Substitutions in an antibody Fv modelled against a DUF3168 protein

The surface that this antibody Fv covers on its target, a DUF3168 domain-containing protein, runs from a helix through a loop and into a strand, mixing charged, polar and nonpolar side chains. All structures and outcomes described here are predictions, not measurements.

Target sequence: MTGQQAITEICKMLDAGNVGIQIFKNRREVNFSGSEYIVVNHLPFPQECGLQEGYANINIHAKDTDTGEPDSGRIDQISALVLPLFKETEDAEGNIYTARLGAEFSLYDDSFVPDEDGTSYQNFKIKVTYYN

Starting Fv: VH: EVKLVESGPELKKPGETVKISCKASGFTSNNGYMNWVKQAPGKGLKWMGWIRIGTGETTYADDFKGRFAFSLETSASTAYLQINNLKNEDTATYFCARGEGLYSGFEYWGQGTTLTVSS VL: DIVMTQAPATLSVTPGDRVSLSCRASQSVDFYLYWYQQKSHESPRLLLKYADESISGIPSRFSGSGSGSDFTLTINSVEPEDVGMYYCQNNYNQRSTFGGGTKLEIK

Backbone model:
């Protein structure tokens, strides 16, 4: 599995979850005029034999409030649609993930990034466990 | 079984109003989108817009702003297309169509409602 | 709005032929491209989703390729029941656009 295959699948999962905002693979389009969107990209995916781990980013962008503060309420609403998509299965060990394309997609961590340009974003890092 | 069933054929005169229904059954999610598609006789498919199930939010293609209105009756799992002030060029088959999400293809189609508008 | 251009407008073939139908978008639609078949007096049927993904119940002779703005539907061995109209569609920007269609007919 390549990182591009993994993030294409993440984009399909987000759409099937009806998140209701524009989803970009790799980067936002330069001419996009909307104030809310998701960007899905990835970190390096190791290509060795056997069990491997790669990481993808889901960045939820929203416009800051009229006072210039992050719109955490709006980001929380969108996050509530995203988070369950990676929690379809709980195994006997208590691991929580979603299985697609023979790989396991799970929440790894999250961080919040306030931007200087009047938008802020929530990052969810997705661990992708795949077998080569 | 997932199914979309539309109302029967309509014969109308210019200036009248029509309301076409599309009843959904077998869907497991109320977060979907109902799309409407026009096909004039001998012509291709033309997307008219969508209505979001559960919220009633609508988007109309530019050619269908004005005389066209989408609505829902959620208690009956039914979407409606209303066309006001009918014109001869409204003669077409109208489909309702739905997929898993907004960016998904239309996996489910109604059987089509034939509308004839004649002076 | 994104303009979808299909070619050829009509394709006359012999059963058993391998055929390709072209779909071009006026701007990139990434992988948000769908193919439909419409037989006479019927509703459209989804053949392929996400440009190249197969759908349960669709014959394996239908395959898709392409990404971005240039897409192809291939029928590996045309059968008589494949006669009809073929449409491509994008759903990229929360709006949808169909191509003008390609008519497939038997010689």
């Amino acid at each position: 599995m390549t990182g591009q295959q993994a993030i294409t699948e993440i984009c399909k999962m987000l759409d099937a979850g009806n998140v209701g905002i524009q989803i970009f693979k790799n980067r936002r389009e330069v001419n996009f005029s909307g104030s809310e969107y998701i960007v899905v990209n990835h970190l390096p995916f190791p290509q060795e034999c056997g069990l491997q781990e790669g990481y993808a980013n889901i960045n939820i962008h929203a416009k800051d409030t009229d006072t210039g503060e992050p719109d955490s309420g709006r980001i929380d609403q969108i996050s509530a649609l995203v988070l369950p998509l990676f929690k379809e299965t709980e195994d006997a060990e208590g691991n929580i993930y979603t299985a697609r394309l023979g790989a396991e997609f799970s929440l790894y961590d999250d961080s919040f990034v306030p931007d200087e340009d009047g938008t802020s974003y929530q990052n969810f890092k997705i661990k992708v466990t795949y077998y080569n | 079984e997932v199914k979309l069933v539309e109302s029967g054929p309509e014969l109308k005169k210019p200036g009248e109003t029509v309301k076409i229904s599309c009843k959904a059954s077998g869907f497991t999610s109320n977060n979907g989108y109902m799309n409407w598609v026009k096909q004039a006789p001998g012509k291709g498919l033309k997307w008219m817009g969508w209505i979001r199930i559960g919220t009633g939010e609508t988007t109309y293609a530019d050619d269908f702003k004005g005389r066209f209105a989408f609505s829902l009756e959620t208690s009956a799992s039914t979407a409606y297309l209303q066309i006001n002030n009918l014109k001869n060029e409204d003669t077409a088959t109208y489909f309702c169509a739905r997929g898993e999400g907004l960016y998904s293809g239309f996996e489910y189609w109604g059987q089509g409602t034939t509308l004839t508008v004649s002076s | 709005d994104i303009v979808m251009t299909q070619a050829p407008a009509t394709l006359s073939v012999t059963p058993g032929d391998r055929v390709s139908l072209s779909c071009r978008a006026s701007q990139s639609v990434d992988f948000y491209l769908y193919w439909y078949q419409q037989k006479s007096h019927e509703s459209p049927r989804l053949l392929l989703k996400y440009a190249d993904e197969s759908i349960s119940g669709i014959p394996s002779r239908f395959s898709g390729s392409g990404s971005g703005s240039d897409f192809t539907l291939t029928i590996n061995s045309v059968e008589p029941e494949d006669v009809g109209m073929y449409y491509c569609q994008n759903n990229y920007n929360q709006r949808s656009t169909f191509g003008g269609g390609t008519k497939l007919e038997i010689k």

Numbering is sequential along each chain. At the start, CDR-H1 and CDR-H2 meet target N18 in the loop, while CDR-H3 hydrogen-bonds to target D15 and Q22. VL covers target T8, C11 and K12 on the helix and reaches G20, K25 and E29. Each candidate is compared with the parent sequence, the best design so far.

VL Q94L, in CDR-L3, is disfavored by the calculation. The glutamine hydrogen-bonds to the backbone of target G20, whereas the leucine variant cannot be placed reliably. A nonpolar side chain cannot make that bond, which may explain the result.

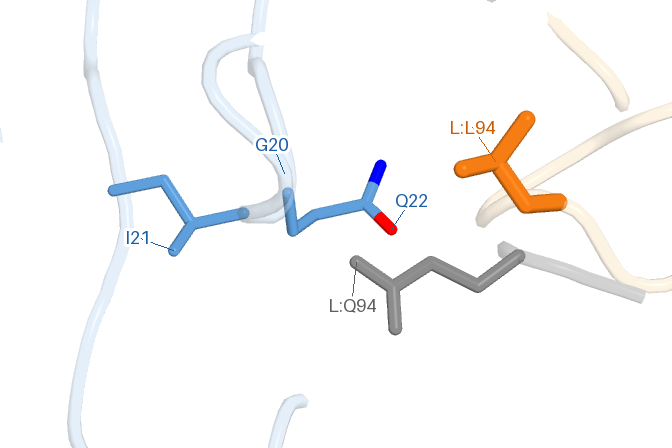
VL Q94L laid onto the parent's pose near target G20, I21 and Q22, with the old side chain gray, the new one orange and target residues blue. Here and below, any dashes link polar atoms that lie close in one sampled model; the text counts only contacts that most of the models share.

VH E100T, in CDR-H3, leaves the prediction about level. The glutamate only grazes target N18. The threonine gains a backbone hydrogen bond to it, but VL F31 stops packing on target K12, and the two changes may offset each other.

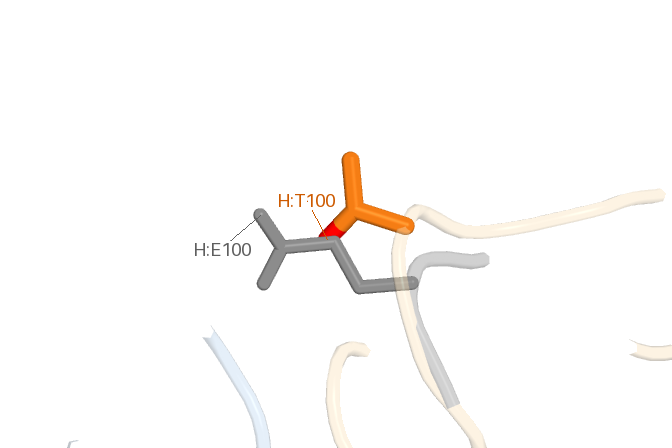
VH E100T, with the parent laid onto the new pose and no target residue close enough to draw.

With VL F31R, in CDR-L1, the Fv is far less likely to bind, by the model. The phenylalanine lies against target T8, C11 and K12, and with arginine no dependable pose emerges. A positive charge probably suits this site poorly, since it replaces a nonpolar ring beside a lysine.

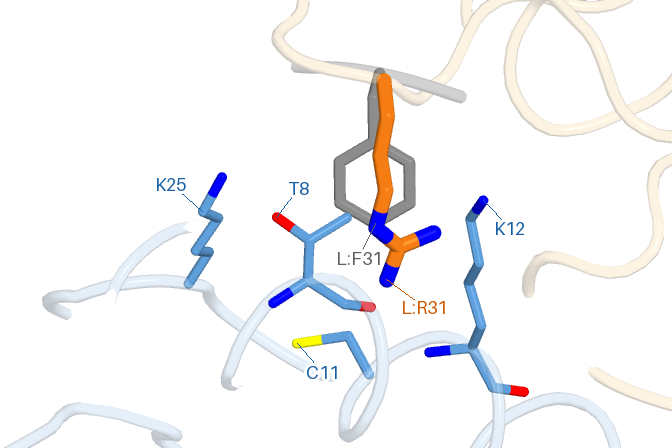
VL F31R with target T8, C11, K12 and K25.

VL Y50H, in CDR-L2, is computed to be strongly unfavorable. The tyrosine packs on target K12, while the histidine variant has no well-defined placement. The smaller, more polar ring may cover the lysine's hydrocarbon stem less well.

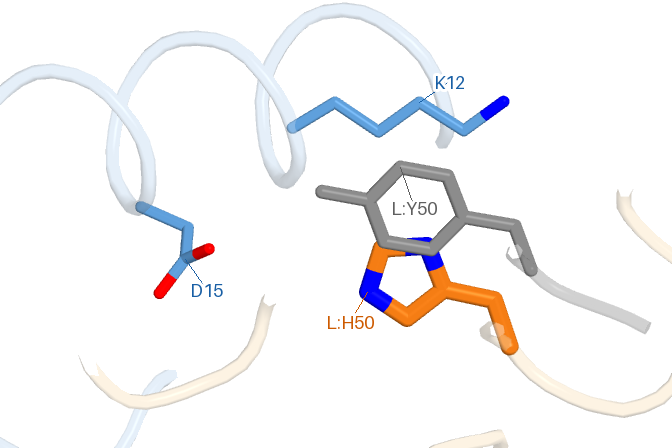
VL Y50H with target K12 and D15.

The calculation is indifferent to VH L102A, in CDR-H3. The leucine's backbone hydrogen bond to target D15 gives way to a marginal contact, while VH Y103 gains a bond to the backbone of target I23. A large side chain seems dispensable here.

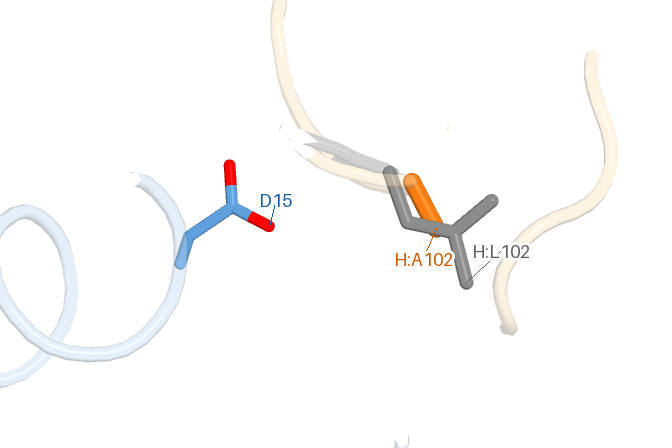
VH L102A with target D15.

VH Y33L + VL F31I is computed to be roughly neutral. In CDR-H1, a light touch on target N18 and G20 fades. The VL isoleucine keeps only T8 of the phenylalanine's target partners. The pose shifts, bringing VH S29, VH Y103 and VL N93 onto target N18, I23 and E29, respectively. These gains may compensate, so tolerance of the pair says little about either substitution alone.

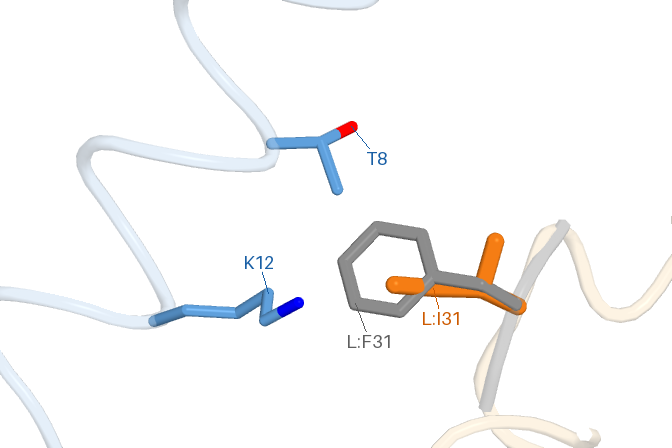
VL F31I with target T8 and K12, the parent laid onto the new pose.

VH N31T, in CDR-H1, is favored by the calculation and enters the parent sequence. The asparagine packs on target N18 and bonds to it through the backbone, yet the threonine scarcely reaches it. Elsewhere, VH Y103 gains packing on target I23. The local contacts do not explain the improvement, which may reflect better seating of neighboring loops.

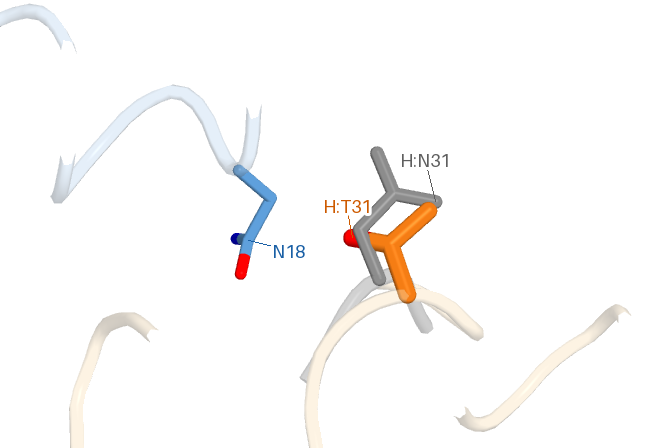
VH N31T with target N18.

VH Y103Q, in CDR-H3, makes the Fv more likely to bind, by the model, and is carried forward. The tyrosine packs on target D15, Q22 and I23 and hydrogen-bonds to Q22. Glutamine gives up those contacts, keeps the backbone bond to D15 and adds a bond to the I23 backbone. VH L102 now packs on target I21, and VL Y50 and Q94 bond to target D15 and Q22, respectively. Removing the bulky ring may let these neighbors settle closer.

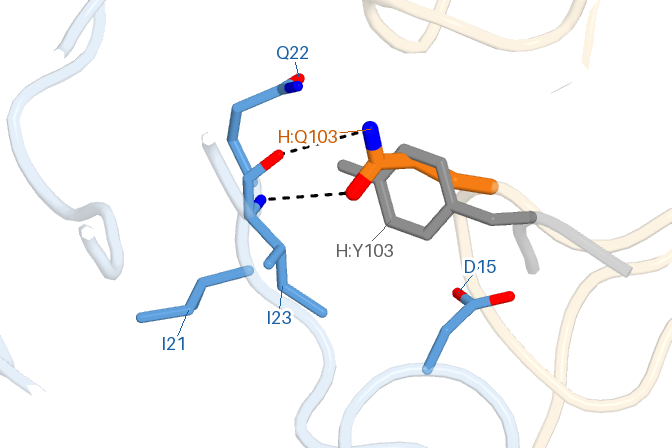
VH Y103Q with target D15, I21, Q22 and I23.

The calculation disfavors VL Q27R + VL Y50D. In CDR-L1, arginine turns a hydrogen bond with target E29 into a salt bridge. The aspartate still packs on target K12 but loses the tyrosine's bond to D15, and VH L102 leaves target I21. An acid near D15 is a plausible cause, consistent with the earlier cost of replacing this tyrosine, although the substitutions are not separated.

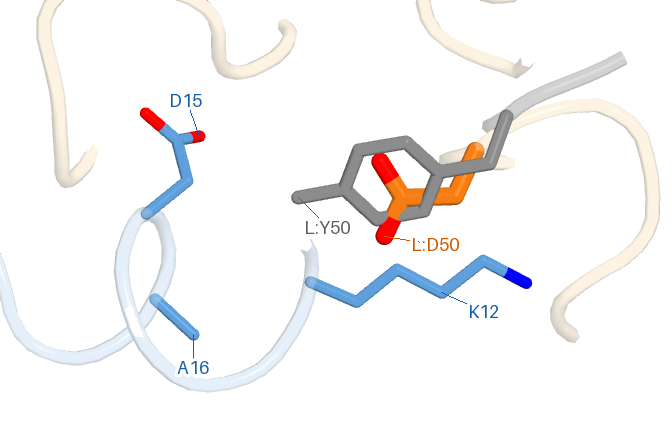
VL Y50D with target K12, D15 and A16.

VH Q103L + VH S104H, both in CDR-H3, makes little computed difference. Leucine trades the bond to the target I23 backbone for packing on D15, Q22 and I23. Histidine loses the serine's side-chain bond to D15, but both positions keep their backbone bonds to it. VL Y92 and Q94 lose bonds to target Q22, while VH R52 and VL Y32 gain bonds to the target backbone. Packing and polar contacts appear able to stand in for each other here.

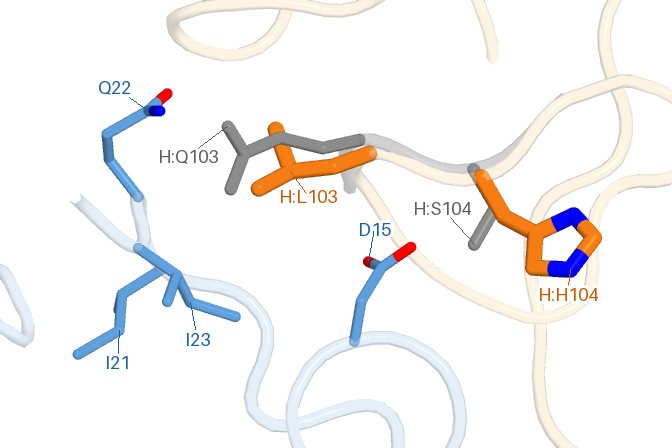
VH Q103L + VH S104H with target D15, I21, Q22 and I23.

VH E100W is neither favored nor disfavored by the calculation. Like the glutamate, the tryptophan only skims target D15 and N18. VH Q103 and VL E53 gain packing on target I23 and K12, respectively, while VH S104 loses its side-chain bond to D15. With threonine also tolerated, VH position 100 looks peripheral.

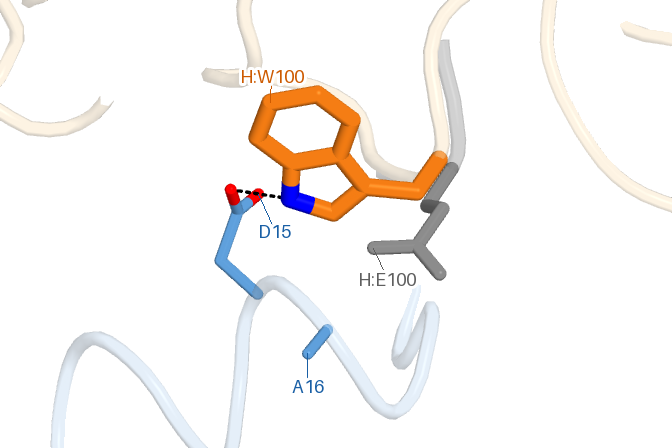
VH E100W with target D15 and A16.

VH G32D + VH Y33F, in CDR-H1, is computed to be favorable and becomes the parent sequence. The aspartate, like the glycine, hardly meets target N18. The phenylalanine packs on target G20, which the tyrosine only brushed, and VH R52 bonds to the G20 backbone. VH Q103 and VL E53 also gain packing on target I23 and K12. Glycine leaves its backbone exposed to a flat ring, a plausible source of the gain, though the credit belongs to the pair.

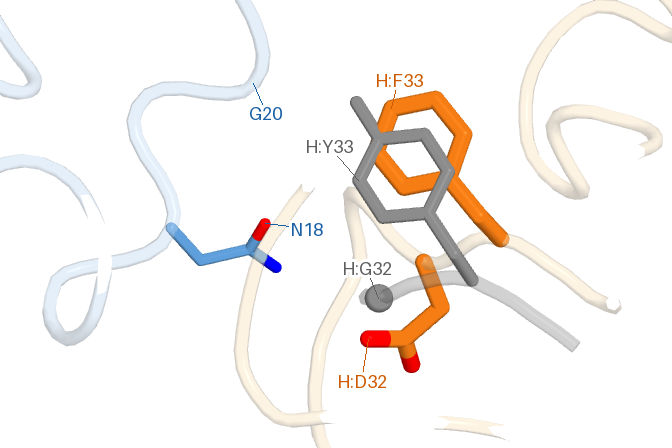
VH G32D + VH Y33F with target N18 and G20.

With VH S29D + VL Y92K, the Fv is about as likely to bind, by the model. In CDR-H1, aspartate loses the serine's hydrogen bond to target N18. In CDR-L3, lysine keeps the backbone bond to target Q22 and exchanges packing on F24 for a salt bridge with E29. VH Q103 also stops packing on target I23. The new charge pair may merely balance these losses.

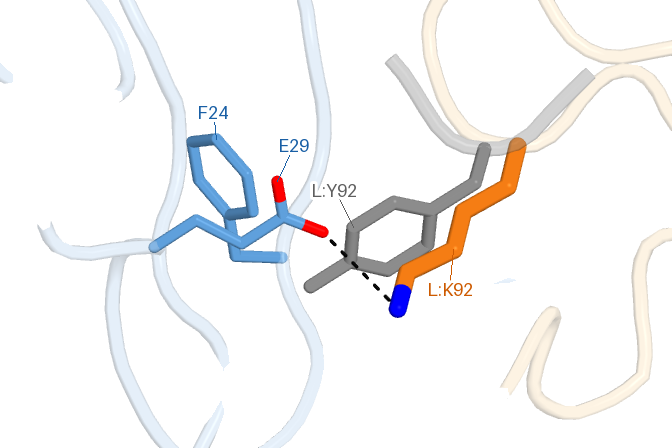
VL Y92K with target F24 and E29.

VH L102P is computed to be unfavorable. Leucine bonds through its backbone to target D15 and packs on I21, whereas proline packs on G20 instead. VH E100 gains packing on target A16, but VH R52, VH Q103 and VL Q94 lose contacts with target G20, I23 and Q22. Proline has no backbone NH to donate, yet alanine earlier lost the D15 bond without penalty, so distortion of CDR-H3 by the rigid ring is the likelier cause.

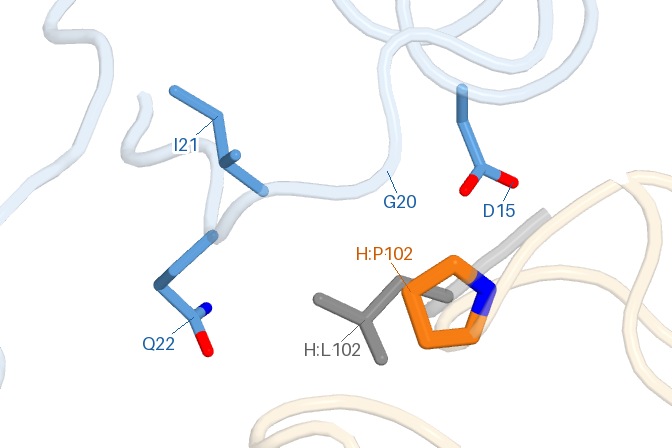
VH L102P with target D15, G20, I21 and Q22.

VH D32S leaves the calculated outcome essentially unchanged. Both side chains sit at the fringe of target N18. The earlier paired gain therefore seems not to need a negative charge, although replacing glycine may still have helped shape the loop.

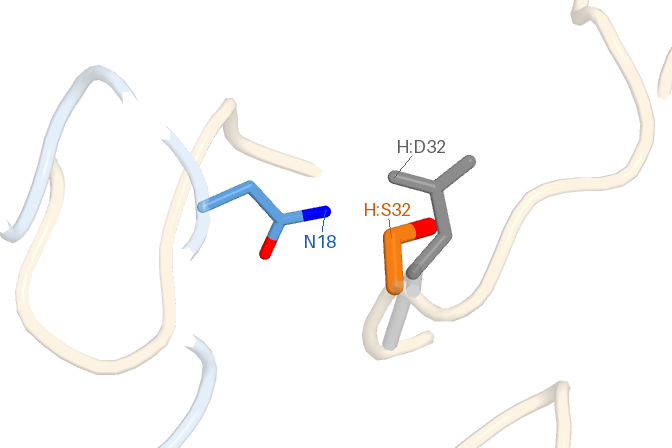
VH D32S with target N18.

VL D30T, in CDR-L1, makes binding less likely, by the model. The aspartate, salt-bridged to target K25 in the starting design, only just reaches it in this parent, and threonine makes no lasting contact. So slight a contact explains little, but longer-range attraction to the lysine may matter.

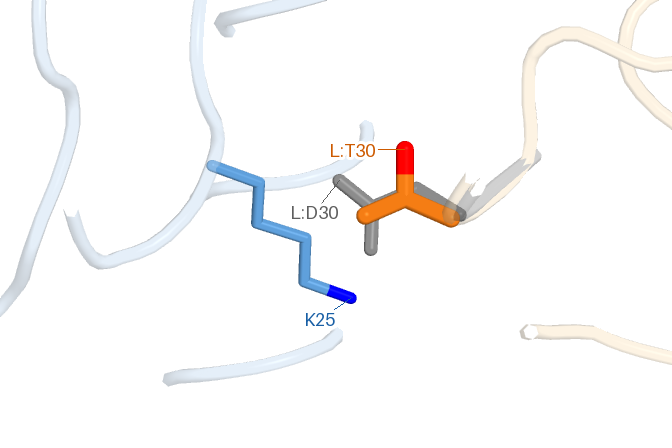
VL D30T with target K25.

The best design overall carries VH N31T + G32D + Y33F + Y103Q, with VL unchanged. The calculation favors it strongly over the start and models its interface with confidence. In this complex VH T31 does hydrogen-bond to target N18.

Final Fv: VH: EVKLVESGPELKKPGETVKISCKASGFTSNTDFMNWVKQAPGKGLKWMGWIRIGTGETTYADDFKGRFAFSLETSASTAYLQINNLKNEDTATYFCARGEGLQSGFEYWGQGTTLTVSS VL: DIVMTQAPATLSVTPGDRVSLSCRASQSVDFYLYWYQQKSHESPRLLLKYADESISGIPSRFSGSGSGSDFTLTINSVEPEDVGMYYCQNNYNQRSTFGGGTKLEIK

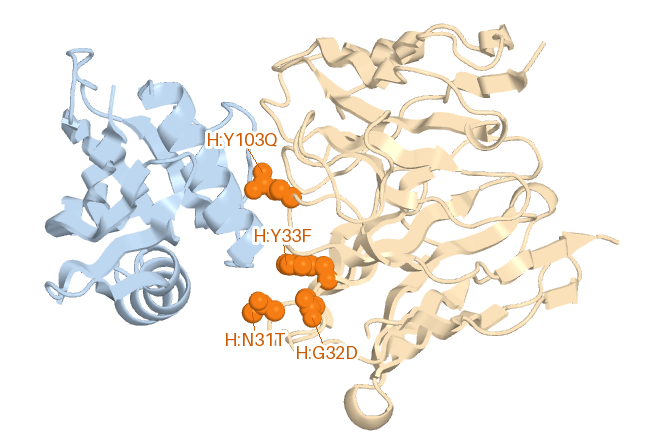
The final complex, with the target pale blue, the Fv pale orange and the side chains that differ from the start as orange spheres.

On the target's helix, the predictions favor nonpolar packing from VL position 31 against T8, C11 and K12, and a tyrosine at VL 50 that covers K12 and bonds to D15. The backbone of VH 102 to 104 also holds D15. Along the loop and strand, they favor threonine at VH 31 near target N18, phenylalanine at VH 33 over G20 (with aspartate or serine at VH 32), glutamine over tyrosine at VH 103 beside I23, and glutamine at VL 94 beside Q22. An acid at VL 30, facing target K25, is also preferred.

The substitutions to avoid, by the model, are above all arginine at VL 31 and histidine at VL 50, then leucine at VL 94, threonine at VL 30, proline at VH 102 and probably aspartate at VL 50. Neither candidate that adds a salt bridge to target E29 brings a predicted gain.